Q: The target is the large ribosomal subunit protein bL21 from Actinomycetota: MYAIVKTGGKQYRVEQGQELLVEKLDVEAGASVALEPVLVKGDAVAIGADALKSAKVGATVVEHIKGPKIRIFKFKPKRGYKRTTGHRQPLTRIRIDSISA

The starting antibody Fv, numbered sequentially along each chain: VH: DVQLQESGPSLVKPSQTLSLTCSVTGDSISNNFWSWIRKFPGNRLEYMGYVYDGGRTNYNPSLKSRISITRDTSKNQYYLDLNSVTTEDTATYYCANGPFDYWGQGTLVTVSA VL: DIVLTQSPATLSVTPGNSVSLSCRASQSVKDALHWYQQKSHESPRLLIKYADVLESGIPSRFRGRGRGTRFRLSINSVETEDFGMYFCQQTRSANRTFGGGTKLEIK

The predicted pose of the binder on its target:
Amino acid sequence: MYAIVKTGGKQYRVEQGQELLVEKLDVEAGASVALEPVLVKGDAVAIGADALKSAKVGATVVEHIKGPKIRIFKFKPKRGYKRTTGHRQPLTRIRIDSISA
Amino acid sequence: DVQLQESGPSLVKPSQTLSLTCSVTGDSISNNFWSWIRKFPGNRLEYMGYVYDGGRTNYNPSLKSRISITRDTSKNQYYLDLNSVTTEDTATYYCANGPFDYWGQGTLVTVSA
Amino acid sequence: DIVLTQSPATLSVTPGNSVSLSCRASQSVKDALHWYQQKSHESPRLLIKYADVLESGIPSRFRGRGRGTRFRLSINSVETEDFGMYFCQQTRSANRTFGGGTKLEIK
């Protein structure tokens, strides 16, 4: 059984027991959150609001981290100067504790 | 399947440290969250805390000054130490895996002079 | 800390009747609220996770509902094996607090 979950504007394919990095969740480490499934595949495929209204994907937050540093080009250059600003994406590691349809 | 077994003394004197061991089979304690929970006479459950990734911990604030939860990944065991016990610490102590998937059988600890 | 208040403290019921147990949270736990049964001399058993998801192997006469601060556990047609303690637990915070419990006993 797997699910496709949407969080932080991105979609992820997940299975029970899996750990993955997602966009930052405002949930402390050790706490649980239910993620919004857009598809659940078990014996049959569940898609659409009616089929998924009782579906849940439970996850436990493992940690919050900063992702790799990436460059952000600033459109407002200073005189005779090019600048790039470092940016590290806030990410959350989660463990999938359950998938239900 | 994951199995958890509590072990330690059944009787502890006031002011001493209560020390318990949880032995785990069927999964590695270096993964997931590993908790201690206790049940008082009168059937009240209290969440005590957990150890997880890298040996990091979180404790019930009411116990934070007295509690320590540690692990030994080479033995696949984790431990509870509760300092300065009183008769109010008399309870059945459980170890538990994850948010709540697997519980040990529990061990009764009596704190008495 | 998030306080969970369970009511009633004791509920007497004749087998075959249906009951509903209440759990109220001091602040929103969204759907991170779970239900356990504990019979005498046994470890707690998970019944319902995330407010309304029935745990595998649990009879369908158990049903959870709620979100936010108000939650209920229903048992349709109580059987003799259902008597014991029922606890709610929230995991919205790292301090995963329990409710005070409801004792379900034979009338």

A: Every structure and binding outcome discussed here is computed, not measured.

Q: What does the light-chain substitution L:T91S do?

A: Predicted binding is essentially unchanged, so the starting design remains the running best. Either residue at this CDR-L3 position hydrogen-bonds to the target's S32, including backbone to backbone. Serine retains the hydroxyl, which suggests that threonine's methyl group adds little.

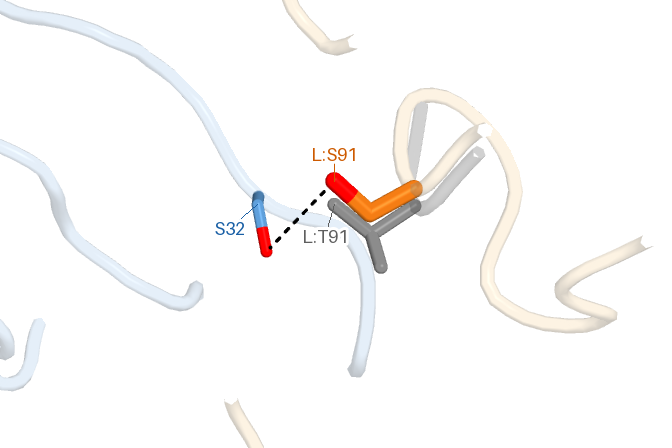
L:T91S beside target S32, with the old side chain gray, the new one orange and target residues blue. Throughout, dashed lines are the polar contacts of just the one model drawn; a bond that most other predictions lack is treated as absent in the text.

Q: And L:A51G, in CDR-L2?

A: Again predicted binding is about the same, and alanine stays. It only grazes the target's K56, so little is given up when glycine makes no lasting contact.

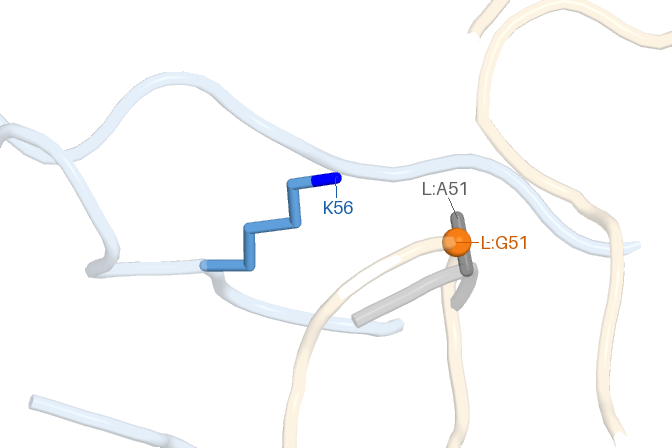
L:A51G with target K56.

Q: What about L:D31E, in CDR-L1?

A: Predicted binding is stronger, and this becomes the running best. Aspartate forms a salt bridge with the target's K56, whereas the longer glutamate just brushes K56 and A34, so the local contacts do not explain the gain.

On the heavy chain, H:N31 gains a backbone hydrogen bond to target R95, while H:Y52 hydrogen-bonds to E19 and settles against R95. H:D53 also loses an unfavorable approach to the acidic E63. The benefit may come from a better fit across the interface.

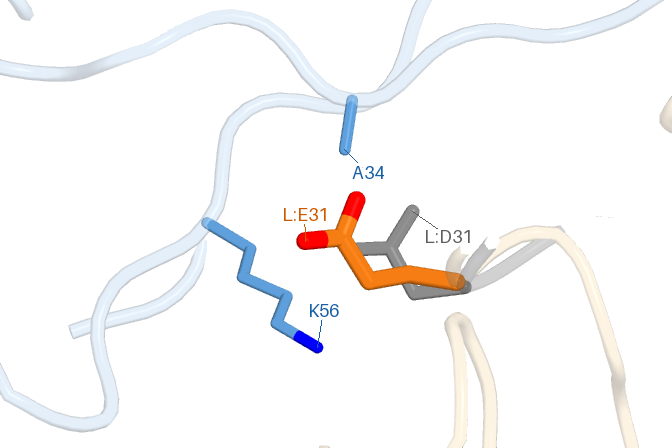
L:D31E with target A34 and K56.

Q: How does H:F33Y fare in CDR-H1?

A: It makes predicted binding much weaker and is dropped. Phenylalanine lies against the target's T60, V62 and R95; tyrosine keeps T60 and R95 but loses V62. The added hydroxyl may be hard to accommodate on this largely nonpolar patch.

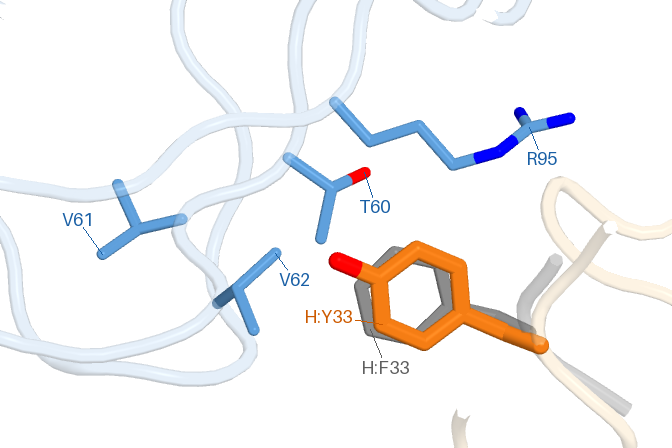
H:F33Y with target T60, V61, V62 and R95.

Q: What happens with L:Y50N?

A: Much weaker binding is predicted, so tyrosine stays. This CDR-L2 residue covers the target's S32, V33, A34 and G58, and its backbone hydrogen-bonds to K56. With asparagine, the complex cannot be modelled reliably, so the new contacts are unknown. A small amide probably cannot replace the broad ring over these small residues.

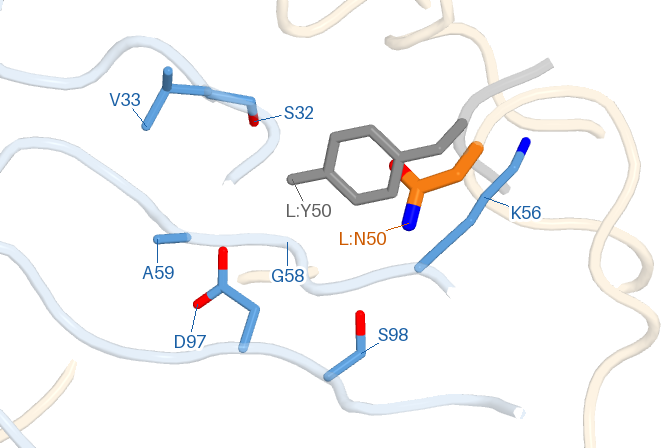
L:Y50N with nearby target residues, including S32, V33, K56 and G58.

Q: And H:F100I, in CDR-H3?

A: Predicted binding weakens, and the running best stands. Neither residue has a persistent contact with the target, yet H:N31 and H:F33 lose their contacts with target R95, and H:Y52 loses its hydrogen bond to E19. The phenylalanine may support the binding loops from within the antibody.

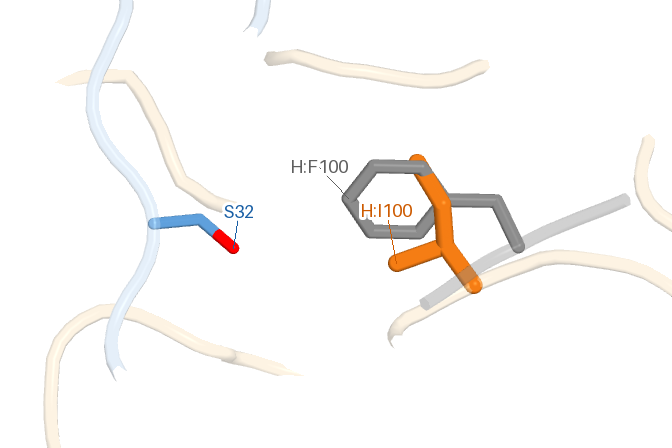
H:F100I with target S32.

Q: What does L:E31T do?

A: Predicted binding is far weaker, so glutamate is retained. Its light touch on the target's A34 and K56 disappears with threonine, and the binder shifts its pose. Both acids do better here than threonine, suggesting that negative charge near K56 helps position the antibody even without a steady salt bridge.

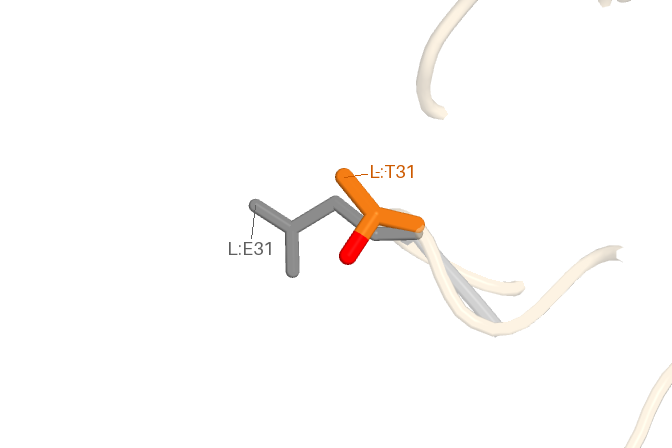
L:E31T, with the old binder laid onto the new pose and no target residue close enough to draw.

Q: How about L:V53Q, in CDR-L2?

A: This round gives weaker predicted binding and is not carried forward. Valine rests against the target's K56. Glutamine keeps that contact, reaches S100 and adds a hydrogen bond to S98, so the contacts alone do not account for the decline. The new bond may not repay the cost of pulling a flexible, polar side chain out of water.

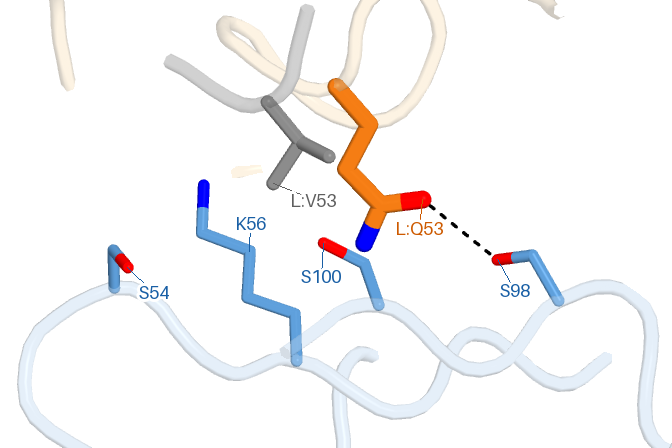
L:V53Q with target S54, K56, S98 and S100.

Q: What comes of L:A94N, in CDR-L3?

A: Binding is predicted to be weaker, and alanine stays. Both residues sit against the target's E28 and G30, and the asparagine version adds a backbone hydrogen bond to E28. However, H:N31 and H:F33 lose touch with target R95, and H:R56 with V62. The larger residue may nudge the heavy chain out of place.

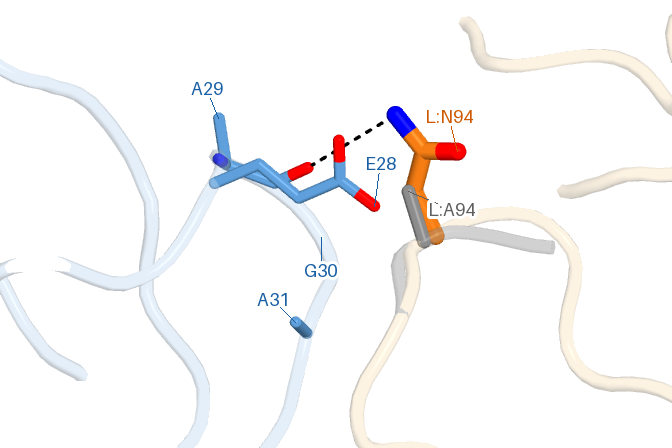
L:A94N with target E28, A29, G30 and A31.

Q: And L:R92E, in the same loop?

A: The prediction is for much weaker binding, so it is set aside. Arginine lightly contacts the target's D26, V27 and A31 through V33; glutamate skims E28, A31 and S32. Reversing the charge near the acidic D26 and E28 probably introduces repulsion. L:E31 gains a salt bridge to target K56, but H:N31 and H:Y52 lose R95, and H:Y52 also loses E19.

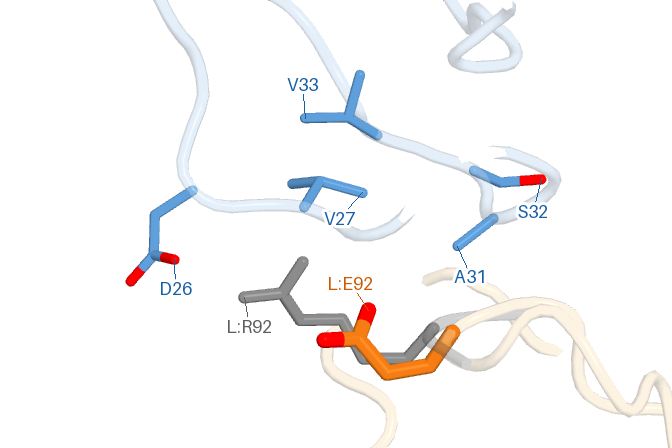
L:R92E with target D26, V27, A31, S32 and V33.

Q: What does H:Y50T do in CDR-H2?

A: It weakens predicted binding, leaving the running best as it is. Tyrosine lies against the target's G30 and hydrogen-bonds to its backbone. Threonine also has a hydroxyl but seems too short to reach, and makes no stable contact. Nearby, H:Y52 loses its hold on target E19, V62 and R95.

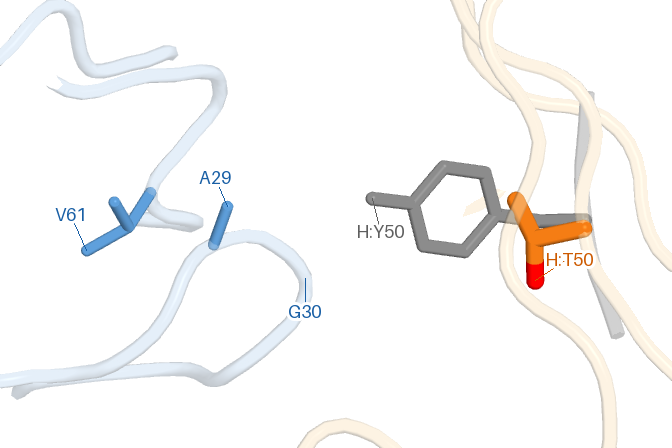
H:Y50T with target A29, G30 and V61.

Q: How does L:R96K fare in CDR-L3?

A: Predicted binding is stronger, and the substitution joins L:D31E in the running best. Lysine keeps both the positive charge and the hydrogen bond to the backbone of target G30. Elsewhere, H:N32 loses a hydrogen bond to R95, so the contacts offer no clear reason for the improvement. Lysine's smaller tip may simply fit better.

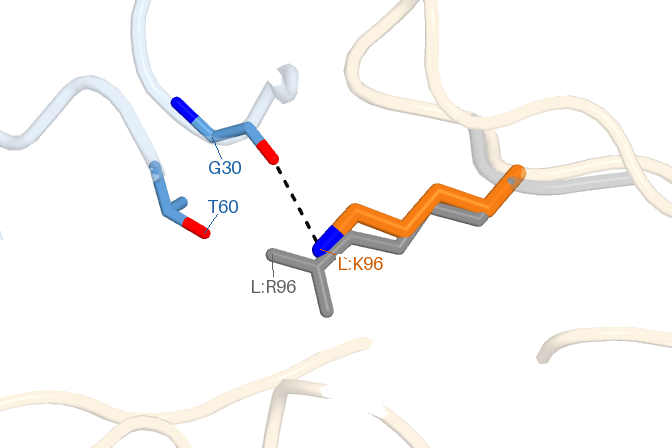
L:R96K with target G30 and T60.

Q: What about H:N31Q, in CDR-H1?

A: Predicted binding becomes much weaker, and asparagine is kept. It hydrogen-bonds to the backbone of target G17 and, through its own backbone, to R95. Glutamine loses those bonds and only grazes R95. The extra methylene probably puts the amide out of register. H:F33 also loses R95, and L:Y50 loses V33 and A34.

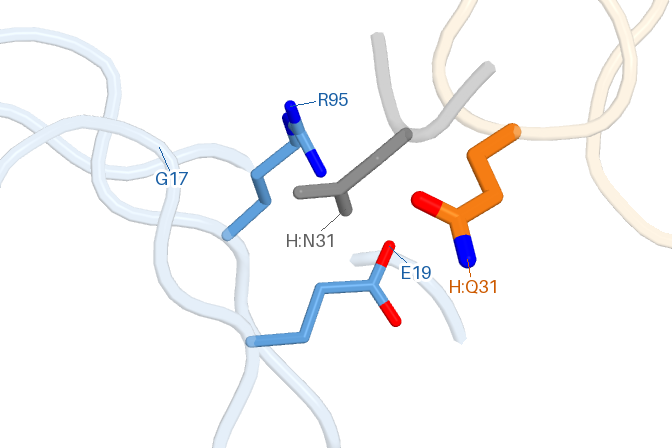
H:N31Q with target G17, E19 and R95.

Q: And H:F33L?

A: Predicted binding holds about level, so the running best keeps phenylalanine. Leucine retains the target's T60 and R95 but loses V62, while H:Y50 picks up T60 and H:R56 forms a salt bridge with E19. Tyrosine also loses V62 and fares far worse, so that contact alone is unlikely to decide the outcome. Nonpolar character seems to matter more than an aromatic ring.

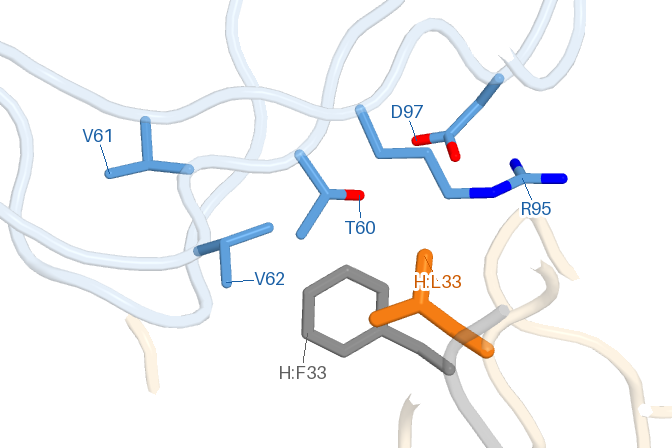
H:F33L with target T60, V61, V62, R95 and D97.

Q: What does H:Y52E do in CDR-H2?

A: Weaker binding is predicted, and tyrosine stays. It hydrogen-bonds to the target's E19 and lies across V62 and R95, whereas glutamate keeps only a faint contact with V62. H:N31 also loses its bonds to G17 and R95. Glutamate lacks both the ring and the donor hydroxyl, and its charge probably sits poorly near E19.

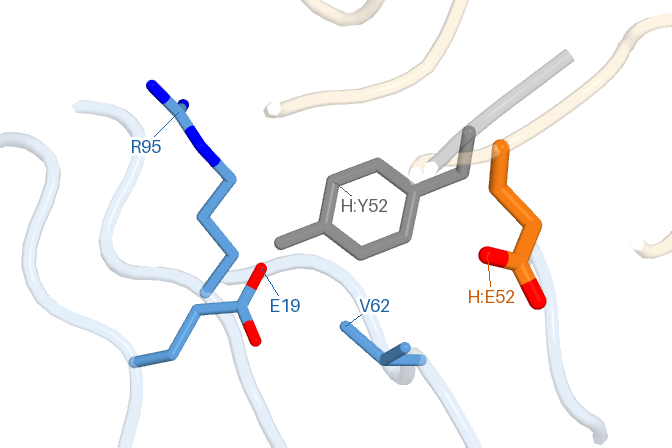
H:Y52E with target E19, V62 and R95.

Q: Which design comes out best overall?

A: The one carrying L:D31E/L:R96K. Its predicted binding is much stronger than the starting design's, and its interface is modelled with confidence.

Its sequence is: VH: DVQLQESGPSLVKPSQTLSLTCSVTGDSISNNFWSWIRKFPGNRLEYMGYVYDGGRTNYNPSLKSRISITRDTSKNQYYLDLNSVTTEDTATYYCANGPFDYWGQGTLVTVSA VL: DIVLTQSPATLSVTPGNSVSLSCRASQSVKEALHWYQQKSHESPRLLIKYADVLESGIPSRFRGRGRGTRFRLSINSVETEDFGMYFCQQTRSANKTFGGGTKLEIK

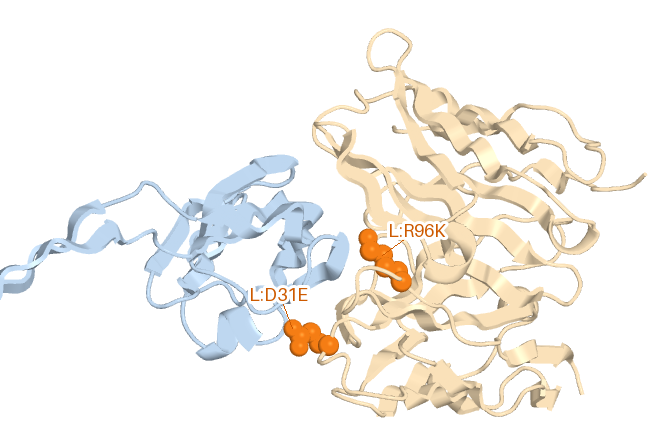
The final complex, with the target pale blue, the binder pale orange and the side chains of L:D31E/L:R96K as orange spheres.

Q: What does this target want from a binder?

A: The predictions favor tyrosines against its small residues: L:Y50 over target S32 to A34 and G58, and H:Y50 at G30. Around target R95, they favor asparagine at H:31 reaching G17, phenylalanine or leucine at H:33 against T60, and tyrosine at H:52 bonding to E19. Charge is best matched locally, with glutamate at L:31 near target K56 and arginine at L:92 near the acidic D26 and E28. Lysine at L:96 suits the backbone of target G30, and either threonine or serine at L:91 suits S32.

The predictions argue against shortening those tyrosines, lengthening H:N31, adding a hydroxyl to H:F33, or putting an acid at L:92 or H:52. They also favor keeping L:V53 and L:A94 compact and retaining H:F100, even though it makes no steady target contact. An extra hydrogen bond is not enough to improve predicted binding, and conservative substitutions can shift it in either direction.